Target, a mannosyl-glycoprotein endo-beta-N-acetylglucosamidase-like domain-containing protein from Chitinophaga (possibly a single domain of it): MFSRGWFCAVLCMLILFGNSAYSQSKNRYVSKYSETAIALMNETGIPASVILGIAMLESGMGTSKNARLLHNHFGIVGSNKLHKKKGVTYRSRYREFASDDASFQFFAKMVMKKKYYSKMKGDAKYKDWLKHMNNSGYSAAGHEWERRVAGMISRYKLYKLDEQMAYSKK

Starting binder, a nanobody (VHH): QVQLQESGGGLVQAGGSLRLSCAASGSIFSLLSMGWYRQAPGKQRELVAVIFRTMTLYADSVKGRFTISRDNAKNTVYLQMDSLRPEDTAVYYCNAISMKGRAERYWGQGTQVTVSS

Co-folded model of the target and the binder:
């Protein structure tokens, strides 16, 4: 009487790691600027997710000519010296910054001057930040802008960066 | 386990200058966001200036009068305070945030700055 027991039990080890698998979203722009955004968050109380989500949207994740030639990640209007750069035919009404970090710094300072900032600083609820910014006329695209930034934050899980908040602690 | 060692506080006449120093140890200096906060009696601690790499941020009340800088060879951050006013009187705290892993904030013991009229 033969058991036909060459059943090969391929033991599929389903390793269930609670929440770690879904945090694997890795983006080169996020990796490059997350430390800058977190540093600004911890000094200003503006969520890193808001800073980075807006920067990603406005700069095309750093691929726009304004980001590449002017270091302008936030679409900020101002003066530039494009006309003095040899071999550069691109023209823009956007401000030139000395570095990428300088545009992030300038954006944070702009937000700190807004009426809603004193109420919102240290609050990690990024949707509330975007609502206040939209209500203050941040973008001519209105609610569509708000929706697109929130989508960026959600898609790339930028809200997880806000868990590193050390603002206003002793 | 970042350790911060402050120096340079004191008494100065209005219009005068002081330079605060803060030496950091116990972490990779380039991974620290460093700066200064101050607390006047009866007030909340407030940001004065911060530096991370080349990024700087100043409180509006000190803009144009205070300059933050860093010396990576000495693991030290400086606050140059010019055109001092009596309202700048406070305890000044060096602050560091380690950017390695979970962000954690470290404080110095504070140094008194007193500006007499």
């Amino acid at each position: 009487m033969f058991s036909r027991g060459w059943f090969c039990a391929v033991l599929c080890m389903l390793i269930l790691f609670g929440n770690s698998a879904y945090s694997q979203s890795k983006n080169r722009y996020v990796s490059k600027y997350s430390e800058t955004a977190i540093a600004l968050m911890n000094e200003t109380g503006i969520p890193a997710s808001v800073i980075l989500g807006i920067a990603m949207l406005e700069s095309g994740m750093g691929t726009s000519k304004n980001a590449r030639l002017l270091h302008n990640h936030f679409g900020i209007v101002g003066s530039n010296k494009l006309h003095k750069k040899k071999g550069v035919t691109y023209r823009s009404r956007y401000r030139e910054f000395a570095s990428d970090d300088a545009s992030f710094q300038f954006f944070a300072k702009m937000v700190m001057k807004k009426k809603y900032y004193s109420k919102m600083k240290g609050d990690a609820k990024y949707k509330d930040w975007l609502k206040h910014m939209n209500n203050s006329g941040y973008s001519a695209a209105g609610h569509e802008w708000e929706r697109r930034v929130a989508g960026m934050i959600s898609r790339y899980k930028l809200y997880k960066l806000d868990e590193q908040m050390a603002y206003s602690k002793k | 386990q970042v350790q911060l060692q402050e120096s340079g506080g004191g008494l100065v006449q209005a219009g005068g200058s002081l330079r605060l120093s803060c030496a950091a140890s116990g972490s990779i200096f380039s991974l620290l966001s460093m700066g200064w906060y101050r607390q006047a009696p009866g007030k909340q601690r407030e940001l004065v200036a911060v530096i991370f790499r080349t990024m700087t941020l100043y409180a509006d009340s000190v803009k144009g009068r205070f300059t933050i800088s860093r010396d990576n060879a000495k693991n030290t951050v400086y606050l140059q305070m010019d055109s001092l006013r009596p309202e700048d009187t406070a305890v000044y705290y060096c602050n560091a945030i380690s950017m390695k892993g979970r962000a954690e904030r470290y404080w110095g013991q504070g140094t008194q700055v007193t500006v007499s009229s």

The site is mostly helical, covering target residues E35 to T44 and D101 to K113, plus a stretch near the C-terminus from Q164 onward. The binder approaches it mainly through CDR2 and CDR3. Numbering runs sequentially along each chain rather than following an antibody scheme. All structures and outcomes here are computed predictions, not lab measurements. Each design is compared with the working design, the best one up to that point.

## Design 1: V50R

Binder V50, in CDR2, rests against target E43. Swapping in V50R is predicted to give a weaker binder, and it is dropped. The model cannot place the variant reliably. Arginine could pair with glutamate, but is probably too long for this spot.

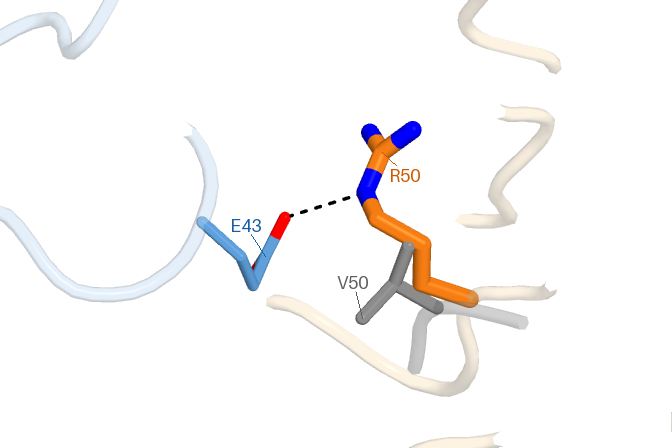
V50R beside target E43, with the old side chain in gray, the new one in orange and target residues in blue. The close-ups each come from a single predicted structure, whose polar contacts are dashed; some don't hold up in repeat predictions, and the text doesn't count them.

## Design 2: F52D+R105G

Binder F52 (CDR2) lies against target E35, T36 and A39. Binder R105 (CDR3) forms a salt bridge with target E43 and hydrogen bonds to the backbone of N42 and A166. Predicted affinity is severely compromised, and neither change is kept. No dependable pose emerges. Putting a negative charge near acidic residues and removing the arginine's bonds could each be responsible.

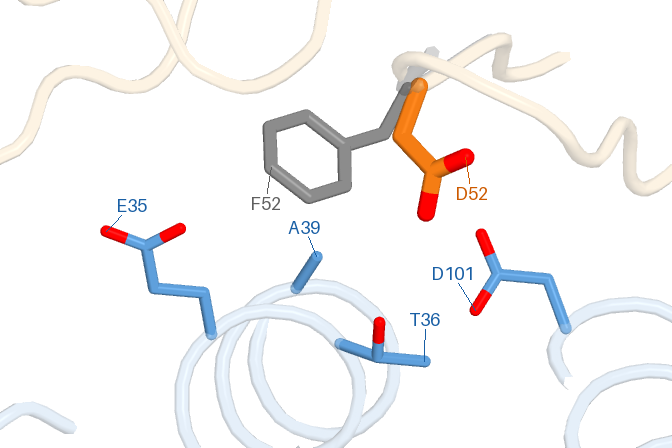
F52D laid onto the earlier design's pose, with target E35, T36, A39 and D101.

## Design 3: V50D+G101Y

Binder V50 contacts target E43, while G101 in CDR3 only grazes target Q164. With both changes in place, modelled binding is far weaker, so the working design stands. The pose is again uncertain. Aspartate may repel target E43, though the bulky tyrosine could also contribute.

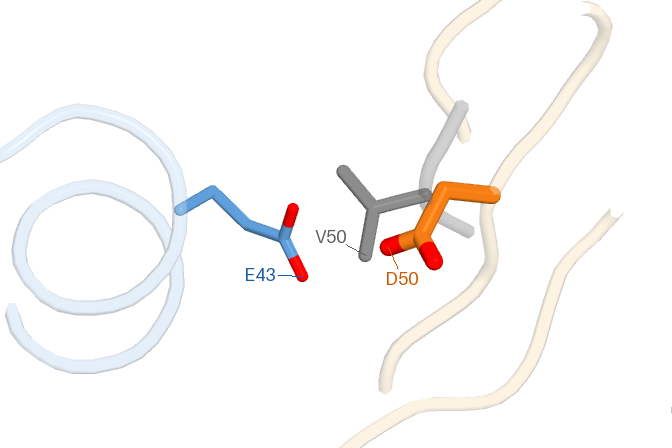
V50D next to target E43.

## Design 4: T56S

Binder T56, in CDR2, hydrogen bonds through its backbone to target Q105. According to the prediction, the T56S variant binds better, and it becomes the working design.

The backbone bond survives. Binder L32 gains contact with target E35 and I38, and F52 shifts from target E35 to L40. Binder R53 loses its salt bridge to target E35, and M55 leaves target L40. Removing a methyl group may let the loop settle differently, but the local contacts do not explain the gain.

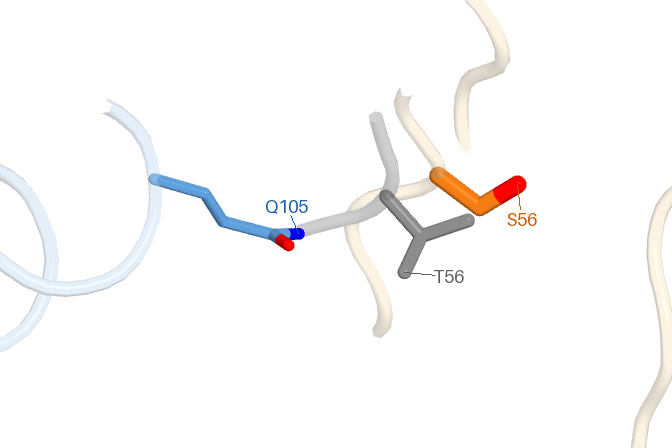
T56S with target Q105.

## Design 5: T54P+L57S

In CDR2, binder T54 hydrogen bonds to target D101, and L57 leans on target Q105 and K109. In this variant the binder's predicted hold is much weaker, and both changes are discarded. The model finds no trustworthy placement. Proline cannot donate a hydrogen bond and may distort the loop, while serine gives up nonpolar surface, so either could be at fault.

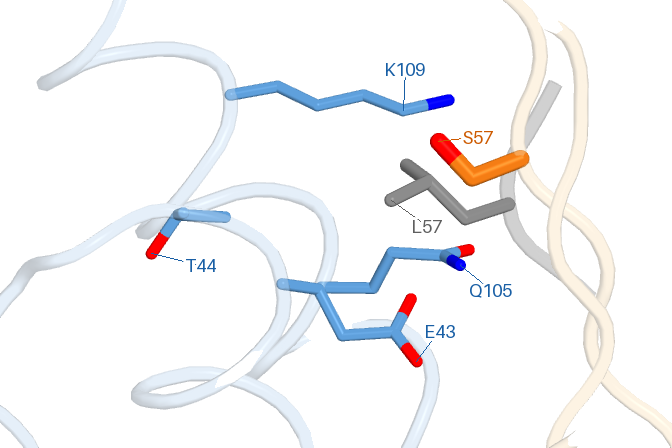
L57S with target E43, T44, Q105 and K109.

## Design 6: M99L

Binder M99, in CDR3, touches target I38 and Q164. Introduced into the working design, M99L is expected to preserve binding, and it is not adopted here. Leucine keeps only the Q164 contact, and binder T54 loses its bond to target D101. A nonpolar side chain of similar size seems an adequate substitute.

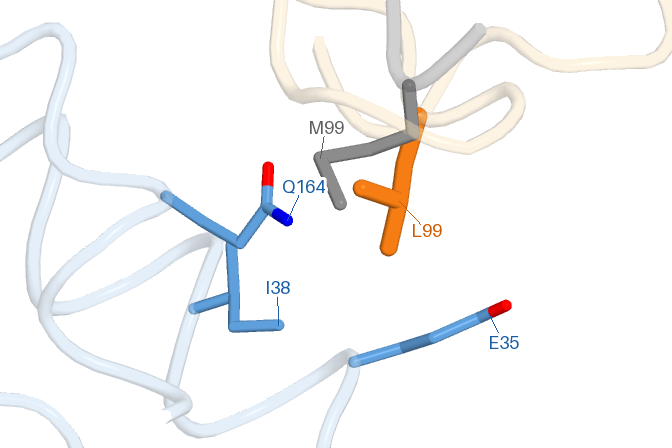
M99L with target E35, I38 and Q164.

## Design 7: I97L

Binder I97, in CDR3, sits against target N42. Swapping in I97L gives a stronger predicted binder, which becomes the working design. Leucine still meets target N42, while binder L32 loses target I38 and framework Y37 loses its hydrogen bond to target E43. Leucine's branching may fit better, though the contacts show no clear cause.

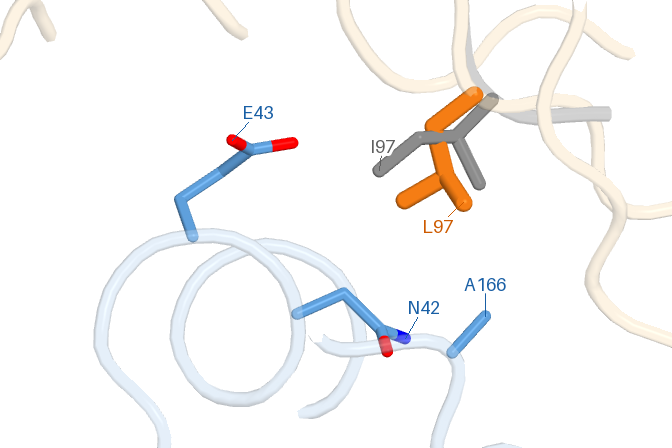
I97L with target N42, E43 and A166.

## Design 8: M99H

Binder M99 now touches target Q164. Computed affinity for M99H is heavily compromised, so methionine stays.

Histidine reaches target I38, A39 and N42, hydrogen bonding to N42, and binder R53 regains its salt bridge to target E35. However, binder L32 loses target E35, and F52 loses target L40 and E43. The rigid, polar ring may disturb nearby packing by more than its new bond repays.

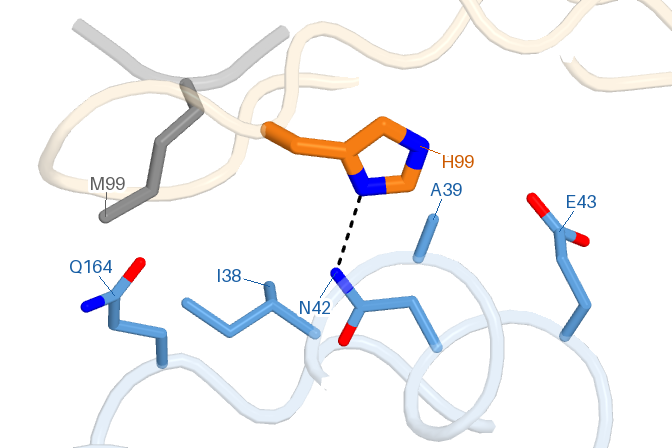
M99H with target I38, A39, N42, E43 and Q164.

## Design 9: F52I+M99L

Binder F52 covers target A39, L40 and E43, and M99 meets target Q164. With the pair in place, predicted binding is stronger, and both changes carry forward.

Each new residue keeps its predecessor's contacts. Binder L32 gains target A39, Y37 bonds to target E43 again, and framework Q44 reaches target K170. Since M99L was neutral in an earlier background, the likelier contributor is isoleucine, whose compact shape may sit closer to the helix.

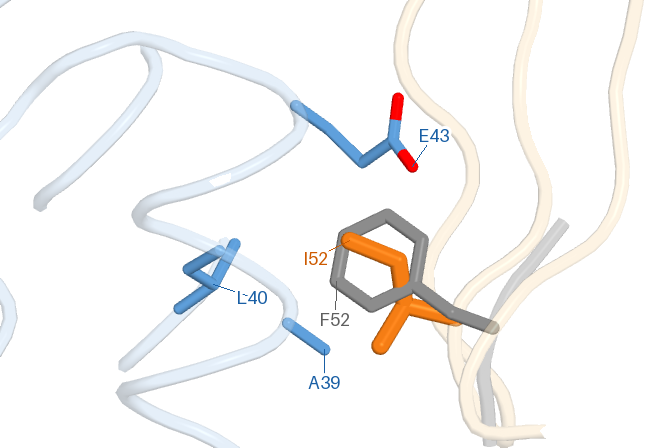
F52I with target A39, L40 and E43.

## Design 10: S56I

Binder S56 makes a backbone hydrogen bond to target Q105. According to the prediction, S56I binds about the same, and serine is retained. The bond persists, as it does with threonine, presumably because it needs no particular side chain. Elsewhere, binder R53 loses contact with target D101, and K63 comes near the like-charged target K113.

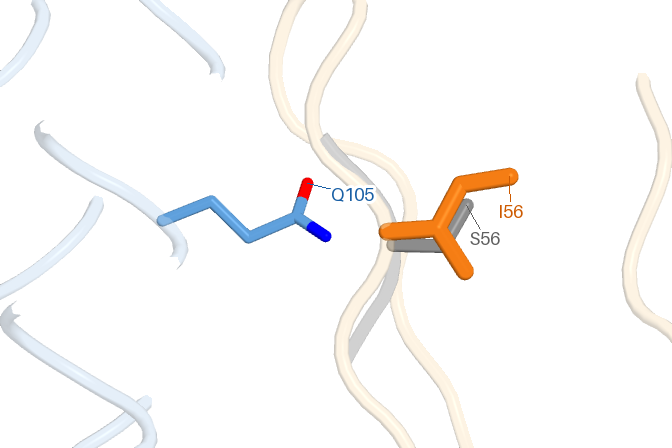
S56I with target Q105.

## Design 11: I28T

Binder I28, in CDR1, has no lasting contact with the target. In the I28T variant, the modelled hold is essentially unchanged, and the working design stays. Threonine makes no stable contact either, suggesting that this position lies outside the interface.

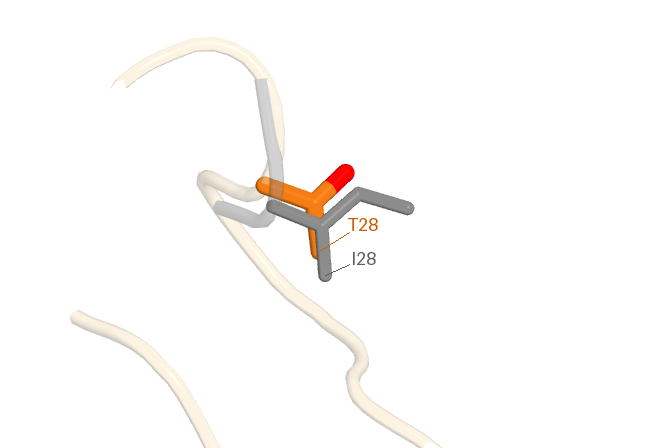
I28T, with no target residue near enough to draw.

## Design 12: I52W+A103Y

Binder I52 contacts target A39, L40 and E43. Binder A103, in CDR3, nestles against target Q164 and bonds to it through the backbone. Together the changes are predicted to loosen binding greatly, and they are dropped. No reliable pose is found. Either large ring could crowd a closely fitting surface.

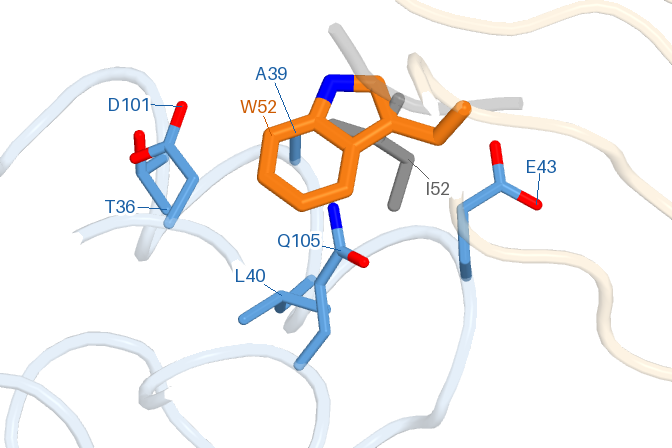
I52W with target T36, A39, L40, E43, D101 and Q105.

## Design 13: L99T

Binder L99 rests against target Q164. Swapping in L99T is expected to give a weaker binder, so leucine remains. Threonine only brushes target E35, I38 and A39, and binder Q44 loses target K170. The side chain is probably too short and polar to fill the space that leucine or methionine occupies.

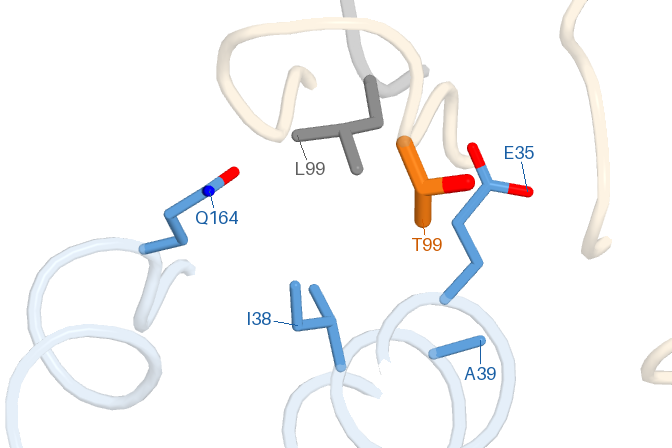
L99T with target E35, I38, A39 and Q164.

## Design 14: G101S

Binder G101 now forms a backbone hydrogen bond to target Q164. Predicted affinity for G101S is about unaltered, and glycine is kept. Serine makes the same bond, so a small side chain appears tolerable without adding anything.

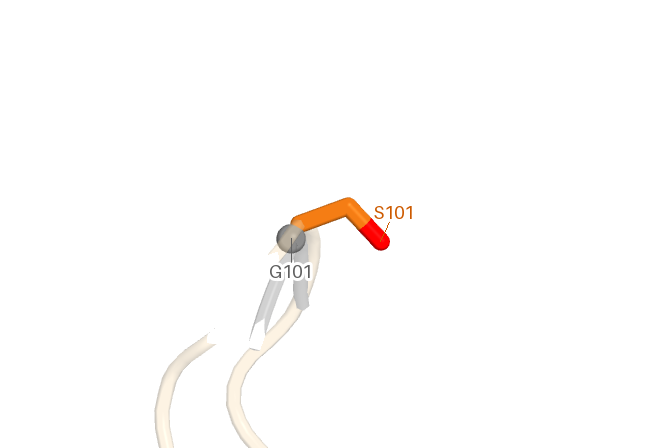
G101S, with no target residue close enough to show.

## Design 15: L57Y+G101N

Binder L57 touches target K109, and the G101 backbone bonds to target Q164. With both replaced, computed binding is far weaker, and neither change is retained.

Those contacts survive and binder L99 gains target I38, but M55 loses target F104 and Q44 loses target K170. The tyrosine hydroxyl may be hard to accommodate, or asparagine may strain CDR3. This design cannot separate the two.

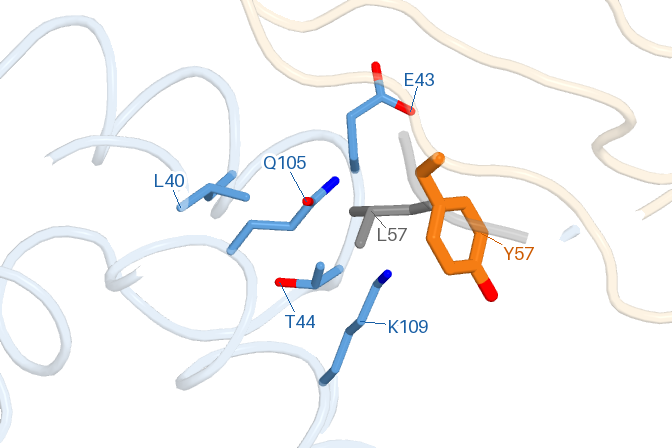
L57Y with target L40, E43, T44, Q105 and K109.

## Design 16: I52L+L99H

Binder I52 lies against target A39, L40 and E43, and L99 against target Q164. According to the prediction, the variant binds much worse, leaving the working design in place.

Leucine loses target E43, while histidine touches target I38 and hydrogen bonds to Q164. Binder T54, M55 and Q44 lose target D101, F104 and K170, respectively. Histidine is a plausible cause given design 8, but I52L may share the blame.

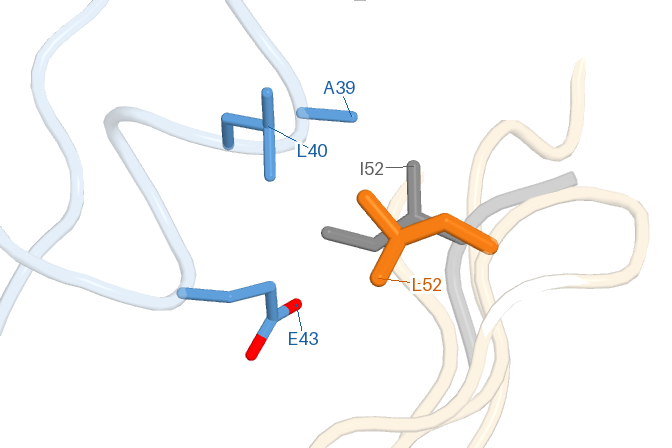
I52L with target A39, L40 and E43.

## Design 17: L31I+L57F

Binder L31, in CDR1, makes no persistent target contact, and L57 touches target K109. In this variant the predicted hold is stronger, and both changes are adopted.

Binder I31 remains out of contact, whereas F57 spreads across target L40, T44, Q105, A108, K109 and M112. Binder S56 adds a backbone bond to target K109, and Y37 loses its bond to target E43. The nonpolar ring probably helps by filling space between the helical stretches, although neither change is tested alone.

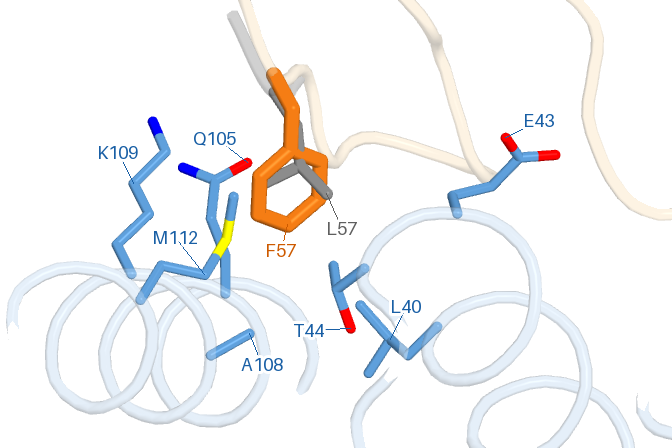
L57F with target L40, E43, T44, Q105, A108, K109 and M112.

## The resulting design

Design 17 is the best overall, carrying L31I+F52I+T56S+L57F+I97L+M99L. It is predicted to bind far better than the starting nanobody, with a confidently modelled interface.

Its sequence: QVQLQESGGGLVQAGGSLRLSCAASGSIFSILSMGWYRQAPGKQRELVAVIIRTMSFYADSVKGRFTISRDNAKNTVYLQMDSLRPEDTAVYYCNALSLKGRAERYWGQGTQVTVSS

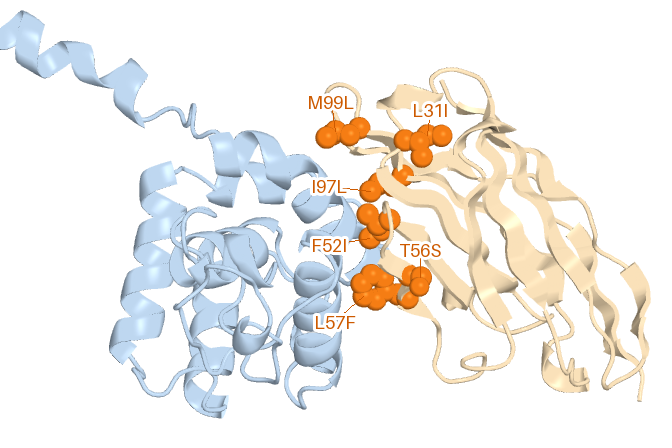
The final complex, with the target in pale blue, the binder in pale orange and side chains that differ from the start as orange spheres.

## What this target wants

The predictions favor well-fitted nonpolar side chains against the target helices. In CDR2, that means valine at 50 beside target E43, isoleucine at 52 over target A39 and L40, and phenylalanine at 57 reaching toward target A108 and M112, with M55 covering target F104. In CDR3, they favor leucine at 97 against target N42 and leucine or methionine at 99 near target Q164.

Polar contacts complete the modelled interface. Binder R105 and S33 engage target E43, while R53 and T54 engage target D101. Backbone bonds run from binder 56, where serine is preferred to threonine, to target Q105 and K109, and from the small residues at 101 and 103 to target Q164.

The predictions disfavor arginine at binder 50 and histidine or threonine at 99, even where histidine adds a hydrogen bond. Evidence from paired changes also advises caution with aspartate at 50 or 52, leucine or tryptophan at 52, proline at 54, serine or tyrosine at 57, asparagine at 101, tyrosine at 101 or 103, and removal of R105.